# Substitutions in a minibinder against a Lachnospiraceae N-acetyltransferase domain-containing protein

The target is an N-acetyltransferase domain-containing protein from Lachnospiraceae.

Target sequence: MKKINPFDECPVYETQSFIFRLVNEKDAEDLFTVYTDPITLKHENRDGFSGEWKLKSSDELKNAWQTEYKNRQFVRWSIISKDTSSVIGTIEIAPLPWGKWFFGTETPVGILRLDLLSSFEKQVFFSEIIYMMATELAYDFEVTKIIMKAPSNQPERVNALILNQFYPDTNKEFLYDDYYIRINTTV

Starting binder sequence: MDIFEQIIAEVEEYFEDLKEEMSKITDGYDMKLVVDNSSPDVILFTVSADDKSKVIKLDKNLVEPDDVPDVIELAKSLVRINLRELLGL

The predicted pose of the binder on its target:
Amino acid sequence: MKKINPFDECPVYETQSFIFRLVNEKDAEDLFTVYTDPITLKHENRDGFSGEWKLKSSDELKNAWQTEYKNRQFVRWSIISKDTSSVIGTIEIAPLPWGKWFFGTETPVGILRLDLLSSFEKQVFFSEIIYMMATELAYDFEVTKIIMKAPSNQPERVNALILNQFYPDTNKEFLYDDYYIRINTTV
Amino acid sequence: MDIFEQIIAEVEEYFEDLKEEMSKITDGYDMKLVVDNSSPDVILFTVSADDKSKVIKLDKNLVEPDDVPDVIELAKSLVRINLRELLGL
Repeated sequence: MKKINPFDECPVYETQSFIFRLVNEKDAEDLFTVYTDPITLKHENRDGFSGEWKLKSSDELKNAWQTEYKNRQFVRWSIISKDTSSVIGTIEIAPLPWGKWFFGTETPVGILRLDLLSSFEKQVFFSEIIYMMATELAYDFEVTKIIMKAPSNQPERVNALILNQFYPDTNKEFLYDDYYIRINTTV
Repeated sequence: MDIFEQIIAEVEEYFEDLKEEMSKITDGYDMKLVVDNSSPDVILFTVSADDKSKVIKLDKNLVEPDDVPDVIELAKSLVRINLRELLGL
């Protein structure tokens, strides 16, 4: 049975604790809180960050993500806590197409991102979200190879990845530090 | 025009637009794209933000003229995703 293309209609996901739906205009205030969280700013859970606050506008960030979705490039969901109805993080997939010309894209790959407000950076929440991303989300985007970054100073994220059958990218297939790989078998 | 010169020109133009877009979101990053096309076999696109960088490596030997539009589109996606990762977005 043919699925609806996620870029034509963005899927909504639900886990025990969270709802995931495409970022929208009402999220800007909560996203500012997430992306200026002083505890997560000191973690290298956001690659390339120097540890100083540099987010200028969460409205422009949200606009860029909405534009990327319209251009069929990336999909970013807000993570909504069922308990508070507030946005407490985001997830993203960047589904790279088959491209033999570039190192790291010799097979299709889904690049996953998971950003959480520091109060939610617990192994149980990481595992709950990563399981849904590695199963339901990866299936919807028809990607069998998925990767996610987890810096070594965040062991709860690393442990959640390992529990969900990711393994470290020791050969640097993706060319970067701190990435973990999962390959789903197709049946 | 050389197909690799065309690819580079398209990616550099895209990067300037991308840099402007990211400047609306973040503050204080020095964003650069440096292209090394000195090798007959590879092109290196180095994307940087301040003191951190990521390298995208194109195998010139695998590119046929009919591939050029697809190579450009994938190069743009790789530049965007790498710059976003450097910025923490």

All structures and changes in binding described here are computed predictions, not laboratory measurements.

## The second helix and the C-terminus

The first design carries D67M+I81F+E85R, and computed binding goes down from the start. All three sit in the binder's second helix. M67 stays against target W101 but lacks the aspartate's hydrogen bond, and F81 trades target F74 for I111. R85 forms salt bridges with target D47 and E92, yet approaches the positive R76 and R113. No single substitution can be blamed, and the starting sequence remains the running best.

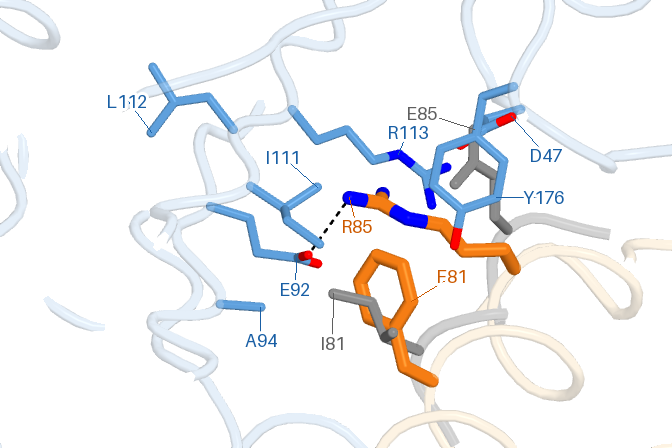
Binder E85R and I81F, with old side chains in gray, new ones in orange, and target residues including D47, E92, I111 and R113 in blue. Only one of the repeated predictions is pictured each time, with dashes for its possible hydrogen bonds; only those that persist from model to model count as bonds in the text.

With L89I at the binder's C-terminus, the modelled interface improves. Isoleucine keeps the contact with target L61 and the backbone hydrogen bond to target R76, and adds target W53. Binder T26 and Y29 also settle against that tryptophan, suggesting that a shared hydrophobic cluster outweighs a lost salt bridge between binder D50 and target K54. L89I is carried forward into the running best.

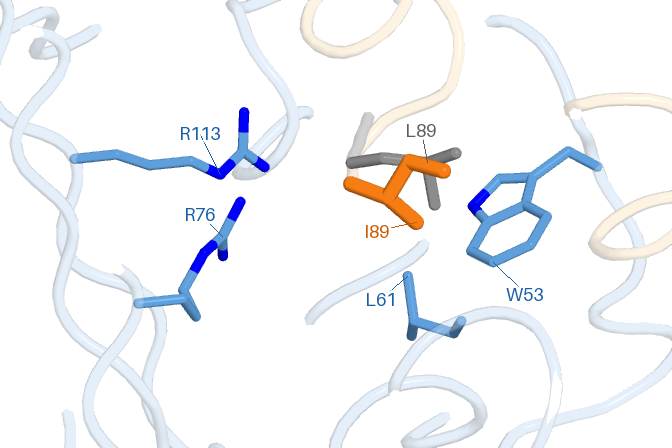
Binder L89I with target W53, L61, R76 and R113.

## The third strand

K52R, in the binder's third strand, leaves computed binding about level with the running best. Lysine rests on target F49, and arginine, with the same charge, extends that contact to G48. The extra reach seems to matter little, and the substitution is not kept.

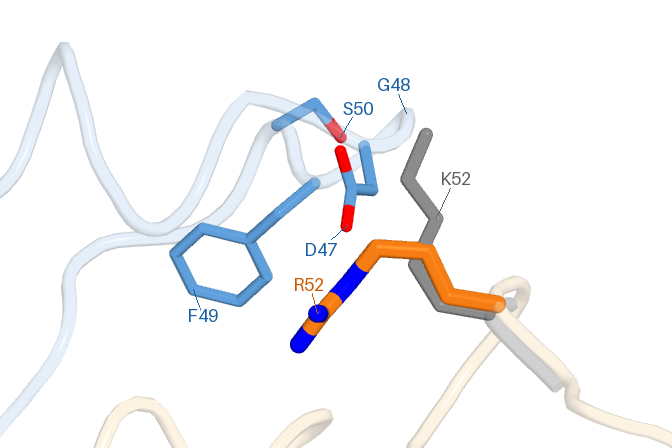
Binder K52R beside target D47, G48, F49 and S50.

Reversing a charge on the same strand with K54E is expected to reduce affinity. Glutamate still touches target Y176 and removes a like-charge pairing with target K149, but loses the lysine's contact with target D47. That nearby acid may make a negative side chain unwelcome.

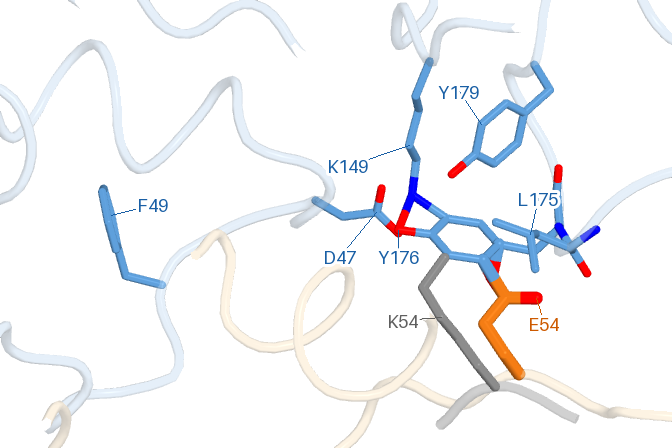
Binder K54E among target D47, K149, Y176 and Y179.

## The helices and the adjoining loop and strand

The modelled interface deteriorates with E21Q+I81L+L87I. Binder position 21, in the first helix, and position 87, in the second, have little contact with the target before or after. The clearer change is at binder position 81, where leucine leaves target F74 and A94 for I111. Isoleucine's branching may fit this hydrophobic patch better, although its effect is not isolated.

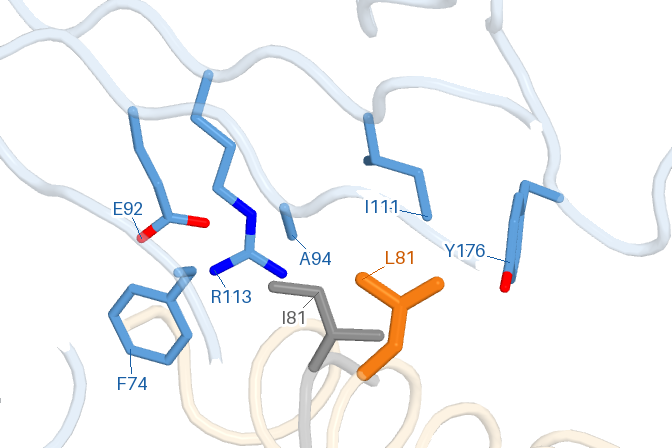
Binder I81L with target F74, A94 and I111.

I25H+T26E+S77L is expected to hurt greatly. In the loop after the binder's first helix, I25 lies against target E60 and L61 and makes backbone hydrogen bonds with K56 and S57. Histidine exchanges all this for contact with target W53. Binder E26 only grazes W53 and lacks threonine's hydrogen bond to the target K54 backbone. Although L77 in the second helix adds target L96, the pose shifts and neighbouring backbone bonds disappear, pointing to a dislodged loop.

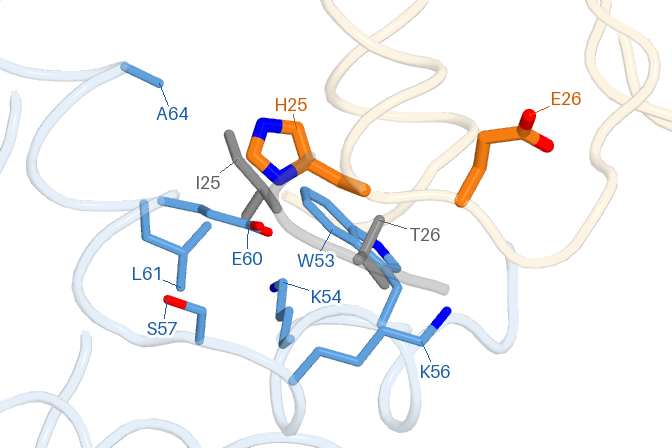
Binder I25H and T26E with target W53, K54, K56, S57, E60 and L61.

Computed binding goes down with K52M+V55L+I81Y. On the binder's third strand, M52 adds target G48 to its F49 contact, while position 55 remains peripheral. Binder Y81 reaches target L96 and I111 and hydrogen-bonds to Y179, but leaves F74 and A94. Phenylalanine, leucine and tyrosine thus all forfeit target F74, which argues for isoleucine, though each appears alongside other substitutions.

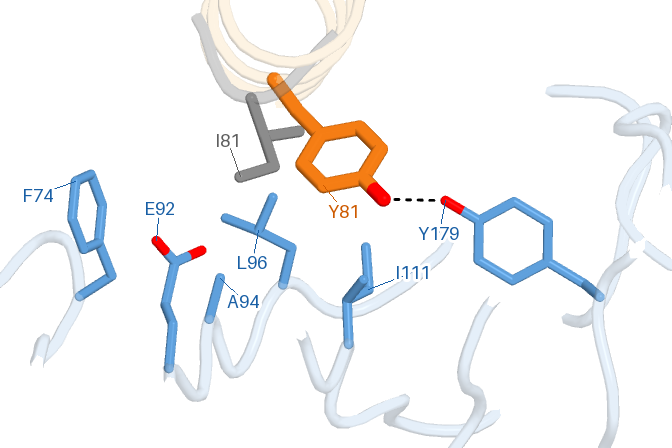
Binder I81Y among target F74, A94, L96, I111 and Y179.

Shortening an acid in the second helix with E85D is expected to leave affinity much the same. Glutamate hydrogen-bonds to target Y179 and lies near the like-charged D47, whereas aspartate forms salt bridges with target R113 and K149. Meanwhile binder I89 loses target W53. Gains and losses may cancel, and the running best still carries only L89I.

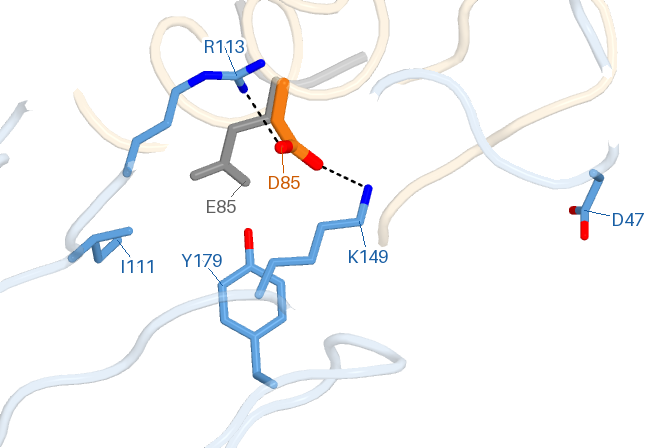
Binder E85D with target D47, R113, K149 and Y179.

L87Y, at the end of that helix, is expected to hurt. Leucine merely brushes target R46 and W53, and tyrosine does no more with F49 and W53. These contacts do not explain the result, though binder I81 also parts from target A94, so the cost may be indirect.

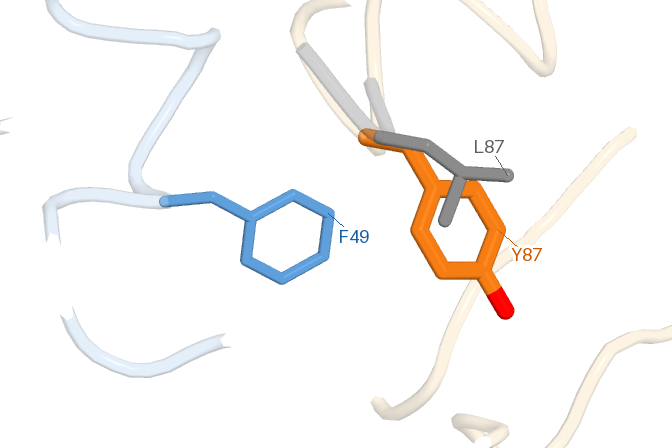
Binder L87Y near target F49.

## The loop beside target W53

With T26R, computed binding goes down sharply. Threonine sits against target W53 and bonds to the target K54 backbone, while arginine only skims this surface. Binder S23 and I25 also lose their backbone hydrogen bonds to target K56. Together with the design containing T26E, this suggests that a long, charged side chain here keeps the loop from seating.

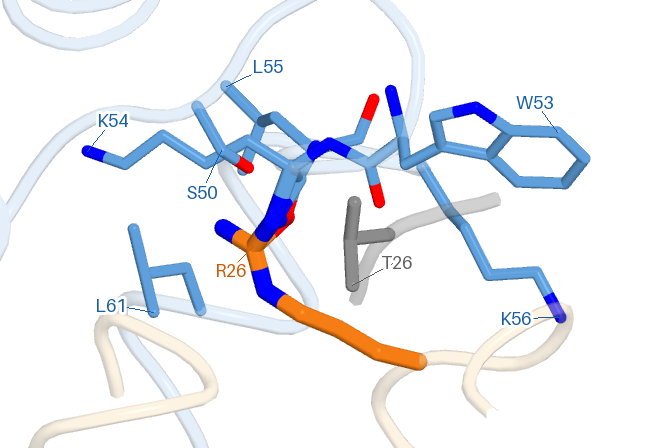
Binder T26R with target S50, W53, K54 and K56.

Y29V, further along the loop, leaves the modelled interface about as good as before. Valine touches target W53 just as tyrosine does, so an aromatic ring appears unnecessary here. The running best is unchanged.

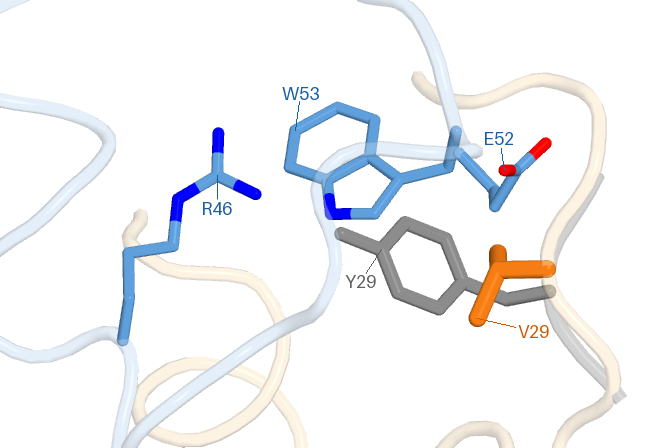
Binder Y29V with target R46, E52 and W53.

## The helix face at target F102

A75L is expected to reduce affinity severely. Both side chains contact target F102 from the binder's second helix, and binder I56, L58, V71, L74 and L78 already surround that ring. Leucine probably overfills the pocket. The contacts lost elsewhere, binder K57 with target L175 and binder I81 with target A94, hardly explain so large an effect alone.

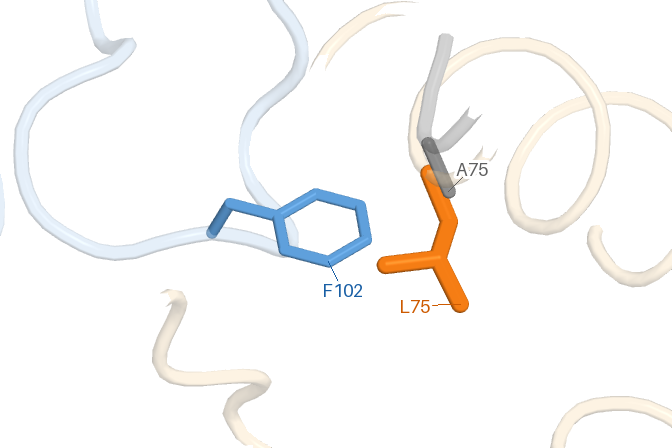
Binder A75L against target F102.

## Around the loop and the C-terminal end

The modelled interface deteriorates markedly with K24Y, at the end of the binder's first helix. Lysine lies along target E60, an acid that suits its charge, whereas tyrosine scarcely reaches it. Neighbouring binder I25 loses target E60 and L61 and its backbone bond to S57, so the disturbance seems to spread into the loop.

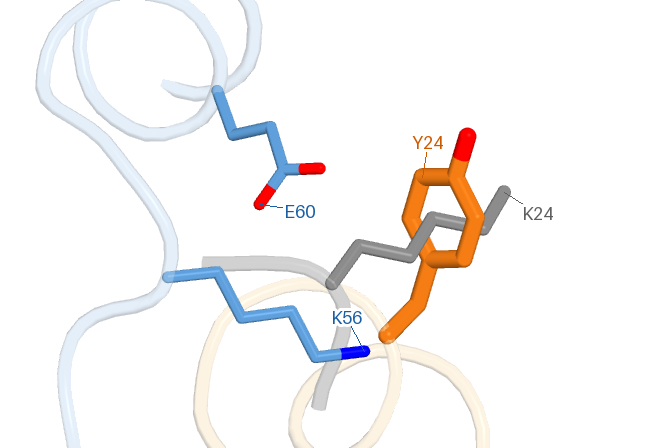
Binder K24Y with target K56 and E60.

For Y29H+K57L+G88W, computed binding goes down steeply. Binder H29 loses target W53, and L57 keeps its backbone pairing with target F103 but lets go of L175. Binder G88 makes a backbone hydrogen bond to target R113, while tryptophan instead lies against target E44, N45, R46 and K149. The pose shifts, plausibly to accommodate the large ring, although the three effects cannot be separated.

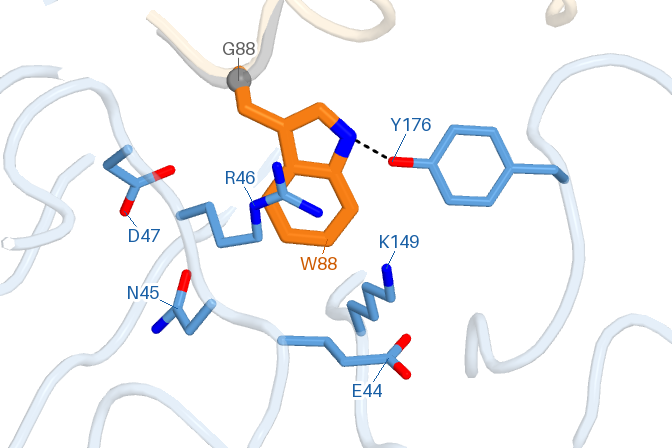
Binder G88W, with the old binder laid onto the new pose, near target E44, N45, R46 and K149.

T26V+Y29A+R84K is expected to enhance affinity over the running best. Binder V26 and A29 both stay against target W53. Valine resembles threonine in shape but cannot make its hydrogen bond to the target K54 backbone, so compactness may matter more than the hydroxyl. In the second helix, K84 preserves arginine's salt bridges with target E68 and E92 and remains near the positive R76. Binder E85 gains a salt bridge to target R113, and binder L87 closes on target W53. The three substitutions share the credit and are all kept.

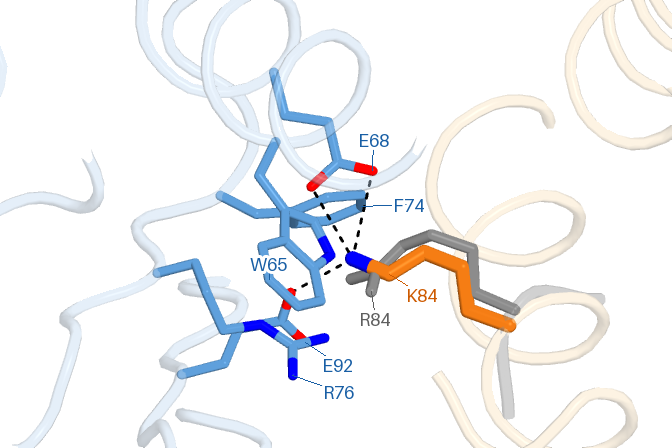
Binder R84K with target W65, E68, F74, R76 and E92.

## The interface as a whole

The best design is T26V+Y29A+R84K+L89I. Its computed binding is far better than that of the starting sequence, and its interface is predicted with confidence.

Final binder sequence: MDIFEQIIAEVEEYFEDLKEEMSKIVDGADMKLVVDNSSPDVILFTVSADDKSKVIKLDKNLVEPDDVPDVIELAKSLVRINLKELLGI

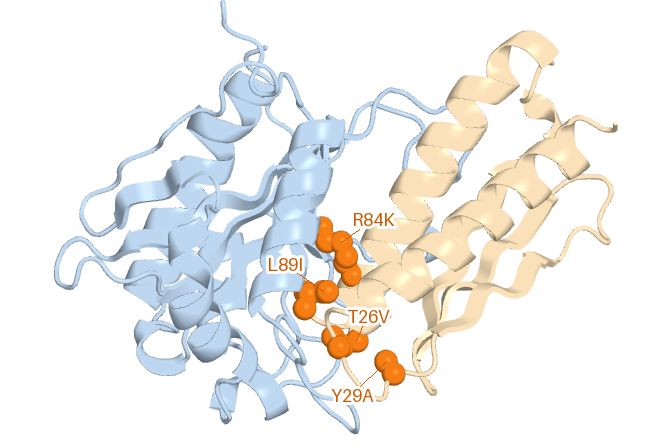
The final complex, with the target in pale blue, the binder in pale orange and side chains that differ from the start as orange spheres.

The predictions favor a binder that encloses target W101 and F102 in aliphatic side chains, with a small alanine at position 75. Binder K57 and D59 pair with the adjacent target backbone, and binder D67 hydrogen-bonds to W101. A second anchor is the binder segment from 24 to 29, which follows the target backbone from K54 to S57. It fares best with K24, I25 and a compact, uncharged residue at 26 against target W53, while a small side chain suffices at 29.

Toward the binder's C-terminus, the models favor I81 against target F74 and A94, a positive residue at 84 for target E68 and E92, an acid at 85 near target R113 and K149, glycine at 88 and isoleucine at 89. They disfavor an acid at binder position 54, long charged residues at 26, leucine at 75 and tyrosine at 24 or 87. New contacts from larger side chains are not expected to pay when they displace the loop or shift the pose.